Designing a nanobody against a bacterial aromatic ring hydroxylase

The surface this nanobody covers on its target, a bacterial aromatic ring hydroxylase, has two neighboring parts. One is a mostly polar stretch of helix and loop near the N-terminus, and the other is a more hydrophobic helix near the C-terminus.

Target sequence: MTTGTITDERVREALRTVKDPELNLNIIDLGLVYDVEVEDGNVHIAMTLTSPGCPAGPLILNDIHKTLRPLEGVKDVDVEIVWEPYWTPEKIDPKVRAMLGF

Starting nanobody: QVQLVESGGSLVQPGGSLRLSCAASGRTDLILSMGWFRQAPGKEREFVAAIRWRSGSTNYADSAKGRFTLSRDNTKNTVYLQMNSLKPDDTAVYYCAALAEIEDGDGTYLEDYWGQGTQVTVSS

Structure prediction before any mutation:
């Protein structure tokens, strides 16, 4: 789609600006984003946090909204935090995980 | 954007020691971590050791702990792998690797860079 329609690919690209401040990596490379669906400009994100008590959670969610709402074609953003499957360092690319010591 | 050159691979006897070097050039300001992987004949490439560039924090594969020491020269963008108590099972091509964070207009991306490899052979 080249006519200004927002896609899940463009959403994922934009989410690379959103970092987990504890790990200092973007949420896509951390494997925190499980699914992105886009329908008529309505963006639905299924993602998790590194733990249920993660103090960075509210900051990450705010950054997601701040990042996505200005994008052309985005009407609404809904972020669902899920805990199944829970996140482990195994969600990170194995080479990246090894190189960073996770 | 980052080039890596390994050196120091050699033939050594069991129980011997060897020091590998890896020099980085290019956009070395982007490096987050540098380290070593190895690949023995008929096996998959496996992690050996890495050092976080800014903090100096190191981590090692279980097979390397207690025998290998990774260090860096802050002035030369170079890491060293000191390998002691070498065993025939350590025979492999050793590859230097760097993980860098690349920025573009939309965000940040992690990219890995690899050297050409240096052969280490431990035989009696």
């Amino acid at each position: 789609m080249t006519t200004g329609t927002i896609t899940d690919e463009r959403v994922r690209e934009a989410l690379r600006t959103v970092k987990d401040p504890e790990l200092n990596l973007n949420i896509i490379d951390l494997g925190l984003v499980y699914d992105v669906e886009v329908e008529d400009g309505n963006v639905h994100i299924a993602m998790t946090l590194t733990s249920p008590g993660c103090p960075a959670g509210p900051l990450i969610l705010n950054d997601i909204h701040k990042t996505l709402r200005p994008l052309e074609g985005v009407k609404d953003v809904d972020v669902e935090i899920v805990w199944e499957p829970y996140w482990t360092p195994e969600k990170i690319d194995p080479k990246v995980r090894a190189m960073l010591g996770f | 954007q980052v080039q890596l050159v390994e050196s120091g691979g050699s033939l050594v006897q069991p129980g011997g020691s060897l020091r590998l070097s890896c020099a980085a050039s290019g956009r070395t300001d982007l490096i987050l971590s540098m380290g070593w992987f190895r690949q023995a004949p008929g096996k998959e490439r496996e992690f050996v050791a890495a050092i976080r560039w800014r903090s100096g924090s190191t981590n090692y594969a279980d097979s390397a702990k207690g025998r290998f020491t990774l260090s860096r020269d802050n002035t030369k963008n170079t890491v060293y792998l000191q390998m002691n108590s070498l065993k025939p099972d350590d025979t492999a091509v050793y590859y230097c690797a760097a993980l860098a964070e690349i920025e573009d207009g939309d965000g940040t991306y992690l990219e890995d860079y690899w050297g050409q490899g240096t052969q280490v052979t431990v035989s009696s």

Residues are numbered sequentially along each chain, not by an antibody scheme. Initially, the binder's CDR3 loop reaches target E13, R16, K19, L25 and D29, while all three CDRs and the framework meet the target between K95 and G101. Every structure here is predicted, and every outcome is computed from those structures rather than measured. Each round alters the current lead, the best design so far, and is compared with it.

Binder G35 in CDR1 only grazes target M99. What happens with the replacement G35→R? Predicted affinity falls sharply, and the nanobody can no longer be placed on the target with confidence. A long, charged side chain probably finds no room beside the methionine.

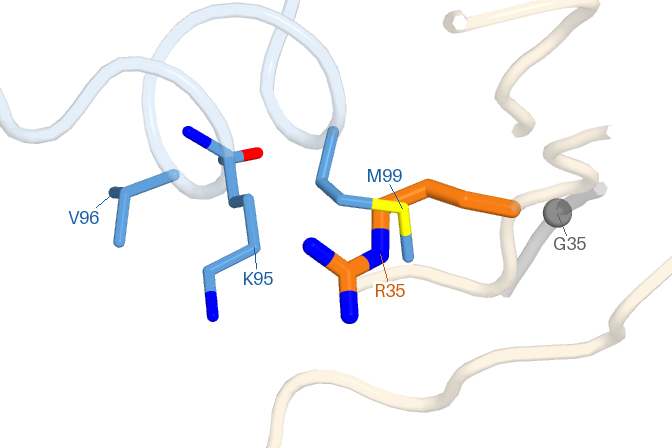
G35→R is overlaid on the earlier pose near target K95, V96 and M99, with the old side chain gray, the new one orange and target residues blue. These views use one predicted model apiece and draw its polar contacts as dashes; the description keeps to bonds found in a majority of the models.

In CDR3, binder D112 forms a salt bridge with target K95. How does D112→F fare? It ranks better and becomes the current lead. The phenylalanine rests against target K95, V96 and M99, and hydrogen bonds appear from binder R52 to the target M99 backbone and from the binder T108 backbone to target R16. Covering this largely nonpolar patch seems worth more than pairing charges.

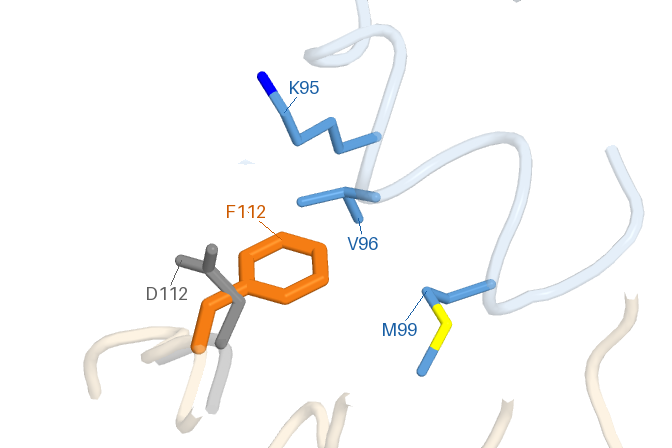
D112→F is shown with target K95, V96 and M99.

What does F112→S do to a design whose ring now lies against target K95, V96 and M99? The variant is predicted to bind worse, so F112 stays. Serine makes no lasting contact, the binder T108 backbone loses its bond to target R16, and binder L110 leaves target V96. Serine is probably too small and polar to cover the patch.

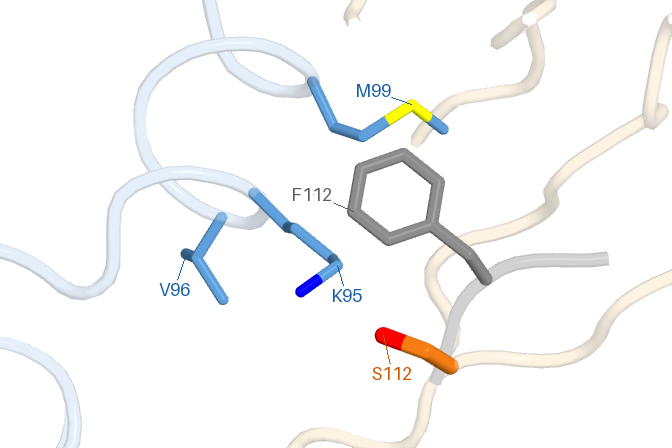
F112→S appears beside target K95, V96 and M99.

Binder D106 in CDR3, initially close to the like charge of target E13, now forms a salt bridge with target R10. What follows from D106→G? The result is a predicted gain, and G106 is carried forward. Glycine merely brushes target T17, so direct contacts do not explain the improvement. Removing a negative charge near E13, or letting the loop bend more freely, may help.

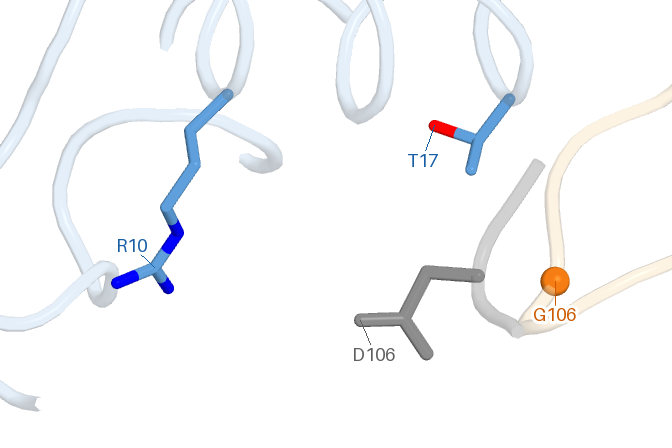
D106→G is drawn with target R10 and T17.

Next door, binder G107 lightly touches target R16 and T17. How does G107→T compare? It ranks worse and is set aside. Threonine leans on target E13 and hydrogen-bonds to its backbone, but the backbone of binder T108 loses its bonds to target R16 and N26. A side chain that branches close to the main chain may distort this part of the loop.

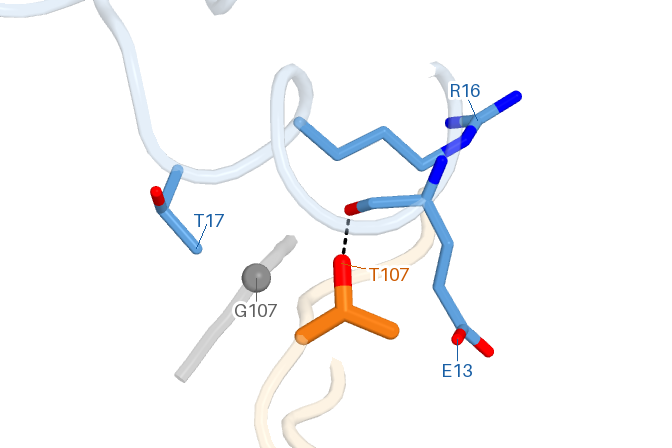
G107→T is shown near target E13, R16 and T17.

Binder R52 in CDR2 hydrogen-bonds to the backbone of target M99 and rests on L100. What is the effect of R52→H? Predicted affinity falls, and the lead keeps arginine. Histidine has only a glancing contact with target L100, and is probably too short to reach the backbone at the end of the helix.

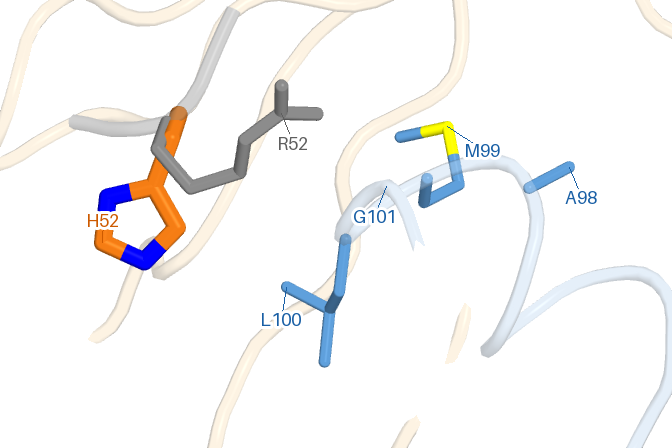
R52→H appears with target A98, M99, L100 and G101.

Binder L110 in CDR3 nestles against target L25, D29 and V96. What comes of L110→N? This is a large predicted loss. The packing disappears, leaving a hydrogen bond from the residue's backbone to target R16. Nearby contacts rearrange: binder E101 gains a bond to target N24, for example, while binder T108 loses its bonds to R16. Leucine apparently provides a hydrophobic link between the two parts of the site that a polar amide cannot.

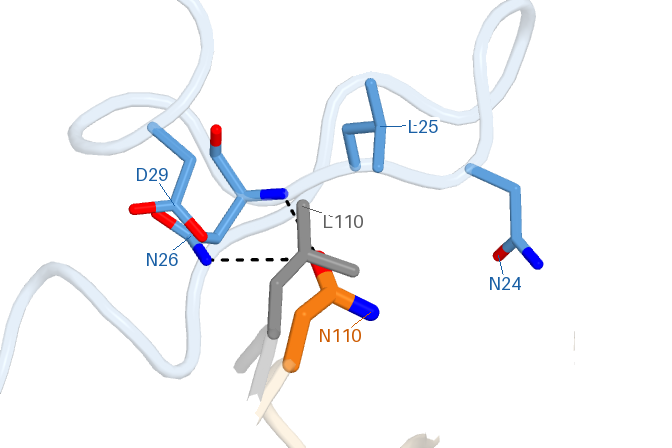
L110→N is shown with target N24, L25, N26 and D29, with the old binder overlaid on the new pose.

The ring of binder Y109, also in CDR3, lies along target R16. How does the design respond to Y109→E? It is expected to be a much weaker binder. Glutamate only skims target R16 and D29, and the main-chain bond between binder T108 and target R16 is lost. No salt bridge forms. A flat ring likely suits this arginine better, and the acidic D29 may repel the new charge.

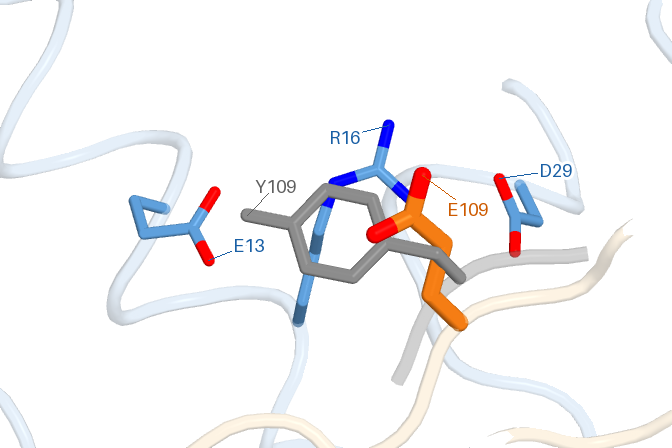
Y109→E is drawn beside target E13, R16 and D29.

Binder G107 still makes only faint contact with target R16 and T17. What does G107→R bring? Predicted affinity rises, and this variant takes over as the current lead. Arginine lies across target E13, R16 and T17, while binder Y109 gains a hydrogen bond to E13. Unlike threonine, a long, flexible side chain can presumably reach along the helix without disturbing the loop.

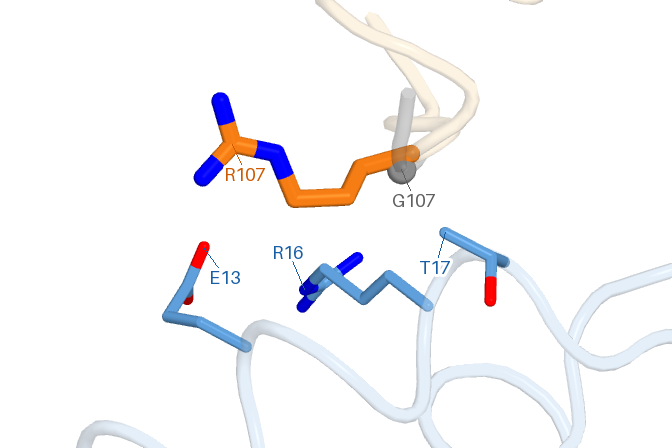
G107→R appears with target E13, R16 and T17.

What happens when R52→K puts another positive residue where the binder meets target L100 and the M99 backbone? The design ranks far worse, and R52 remains. Lysine still touches L100 but bonds to that residue's backbone instead. Farther away, binder R107 and T108 lose contacts with target R16, and T108 loses a bond to target N26. These CDR3 changes may matter more than the small local shift.

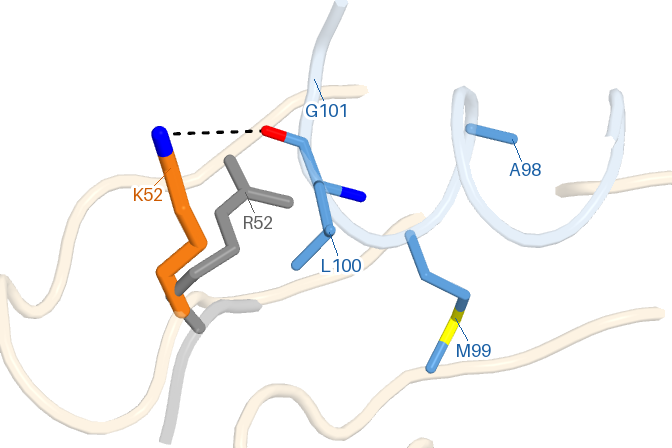
R52→K is shown with target A98, M99, L100 and G101.

Binder T108 in CDR3 bonds through its backbone to target R16 and N26, and through its side chain to N26. How does T108→Q turn out? It is predicted to bind far worse and is not kept. Glutamine loses those bonds and only grazes target R16, T17 and K19, while binder L99, R107 and Y109 each give up a contact. In this version of the loop, the longer side chain seems unable to settle.

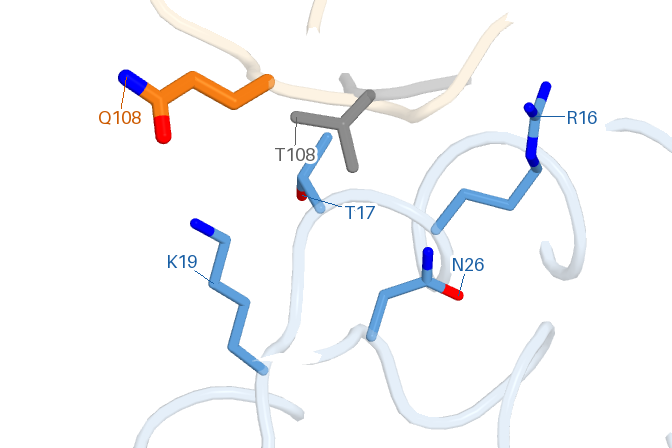
T108→Q is drawn near target R16, T17, K19 and N26.

Binder F112 continues to cover target K95, V96 and M99. What results from F112→W? Predicted affinity drops steeply. Tryptophan touches the same residues, but binder A97 parts from target M99, binder L99 from V96, and binder R107 from R16. The bigger ring probably pushes its neighbors off the surface, and a new bond from binder T108 to target K19 does not compensate.

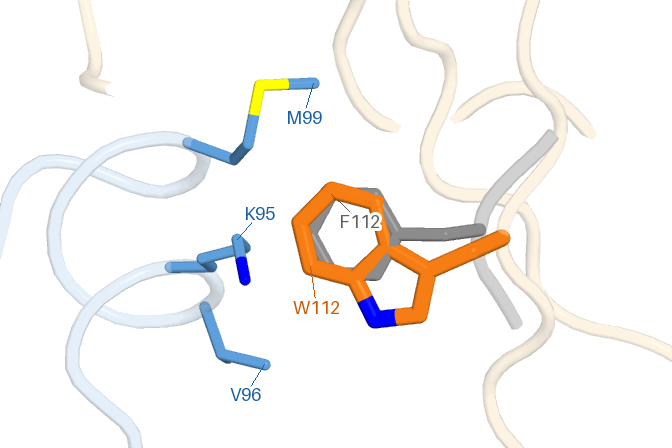
F112→W appears with target K95, V96 and M99, with the old binder superimposed on the new pose.

With binder L110 seated against target L25, D29 and V96, how does L110→T perform? It ranks far below the current lead. Threonine makes only marginal contacts with target R16, L25, N26 and D29. Binder R107 finds a hydrogen bond to target T17 and a salt bridge to target D63, but both it and T108 lose contacts with R16. As with asparagine, the likely problem is losing leucine's hydrophobic bulk.

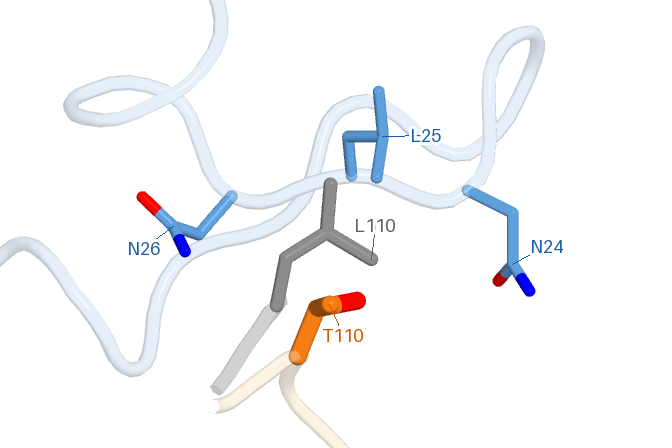
L110→T is shown near target N24, L25 and N26, with the old binder overlaid on the new pose.

Binder E103 in CDR3 has no consistent target contact, while binder T108 bonds to target R16 and N26. What do E103→I and T108→Q do together? The pair is predicted to bind better, and both replacements enter the current lead. Isoleucine just brushes target K19. Glutamine preserves the backbone bonds to R16 and N26, fits against target K19, L25 and N26, and bonds to the N24 and N26 backbones and the N26 side chain. Since T108→Q alone is a large predicted loss, E103→I appears to let glutamine settle, perhaps by changing the loop's shape or charge. The effect of E103→I alone is untested.

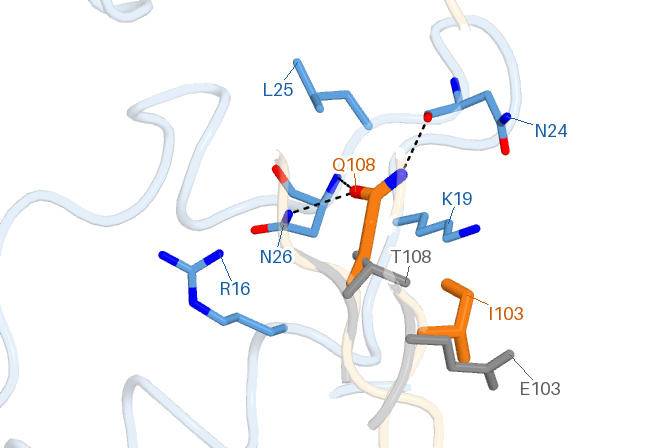
T108→Q and E103→I are drawn with target R16, K19, N24, L25 and N26.

Binder A50 in CDR2 touches target M99, and binder L99 in CDR3 meets target V96, M99 and L100. What is the outcome of combining A50→G with L99→G? A large predicted loss follows, with no reliable placement of the nanobody. Removing both side chains probably dismantles the pocket around the methionine, though their separate effects cannot be told apart.

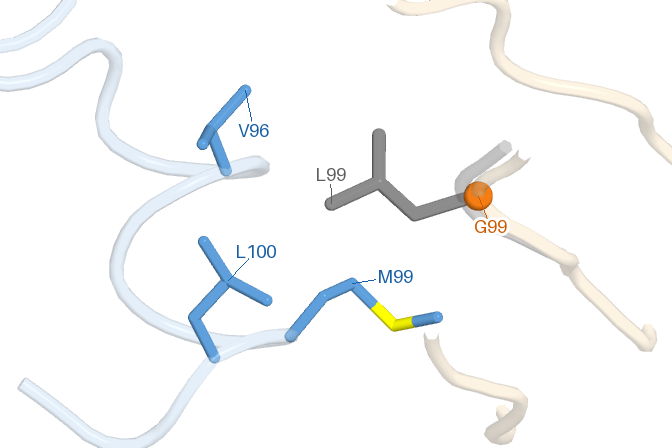
L99→G is overlaid on the earlier pose beside target V96, M99 and L100.

Binder R107 now rests on target R16 and T17. How does R107→G fare in this loop? It ranks far worse, so arginine stays. Glycine scarcely reaches either residue, supporting the idea that arginine's coverage of the helix is useful with either threonine or glutamine beside it.

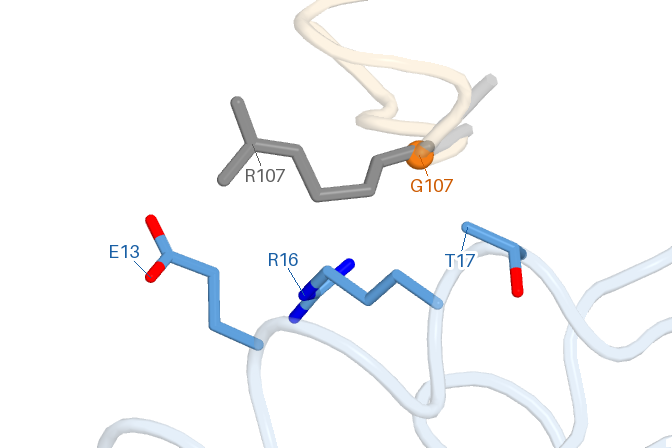
R107→G appears with target E13, R16 and T17.

Binder R52 still contacts target L100 and the M99 backbone. What does R52→K do with I103 and Q108 in place? Predicted affinity is essentially unchanged, and the lead retains R52. Lysine again touches L100 and bonds to its backbone, and binder F47 gains contact with target M99. This time the CDR3 contacts survive, suggesting that the revised loop makes lysine tolerable.

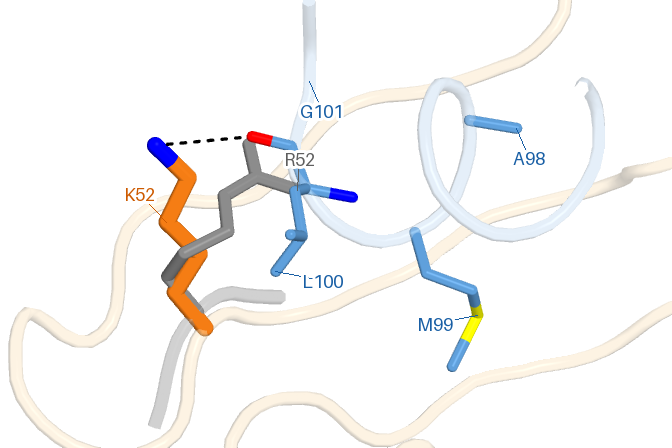
R52→K is drawn beside target A98, M99, L100 and G101.

What does F112→M do where the binder's ring meets target K95, V96 and M99? The variant is expected to be a far weaker binder, and its position on the target is too uncertain to assign contacts. Methionine is hydrophobic too, so phenylalanine's size and rigid, flat shape probably matter.

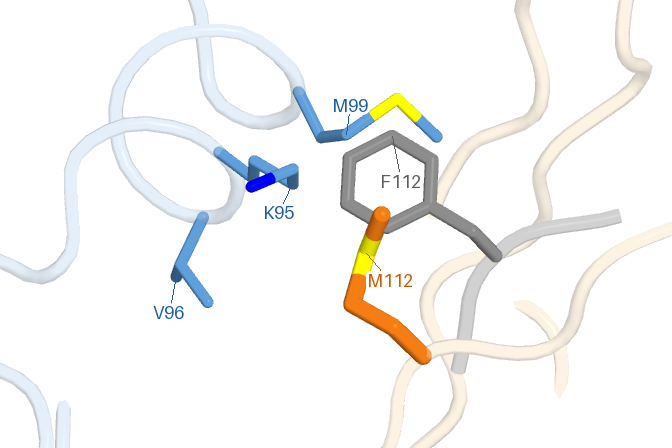
F112→M is shown with target K95, V96 and M99.

The best design overall carries E103→I, D106→G, G107→R, T108→Q and D112→F, all in CDR3. It ranks far better than the starting nanobody, and its interface is predicted with confidence.

Final nanobody: QVQLVESGGSLVQPGGSLRLSCAASGRTDLILSMGWFRQAPGKEREFVAAIRWRSGSTNYADSAKGRFTLSRDNTKNTVYLQMNSLKPDDTAVYYCAALAEIIDGGRQYLEFYWGQGTQVTVSS

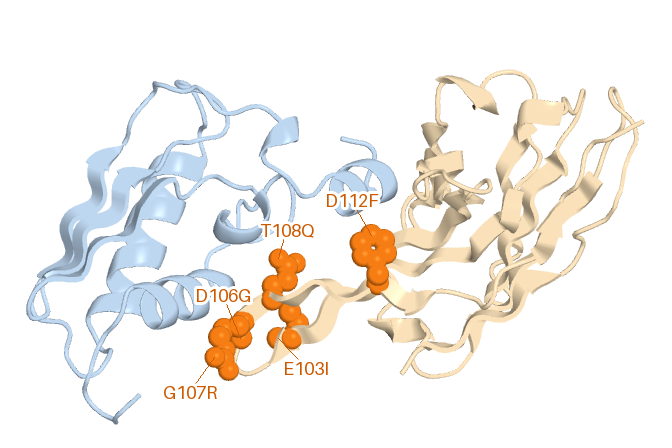
The whole final complex shows the target in pale blue, the binder in pale orange and the side chains that differ from the start as orange spheres.

At the target's C-terminal helix, the predictions favor a snug, mostly hydrophobic pocket around M99, formed by binder S33, F37, A50, A97, L99 and F112. Binder S33, R52 and N59 add hydrogen bonds to the target backbone. Phenylalanine is preferred at binder position 112 over aspartate, serine, tryptophan and methionine. Position 52 favors a long hydrogen-bond donor, with lysine matching arginine only alongside I103 and Q108.

On the polar part of the target, the predictions favor a CDR3 whose backbone stays bonded to R16 and N26. The preferred loop has glycine at 106, a long arginine at 107, glutamine at 108 paired with isoleucine at 103, an aromatic tyrosine at 109 and a hydrophobic leucine at 110. They disfavor arginine at 35, glycines at both 50 and 99, histidine at 52, threonine or glycine at 107, glutamate at 109 and small polar residues at 110.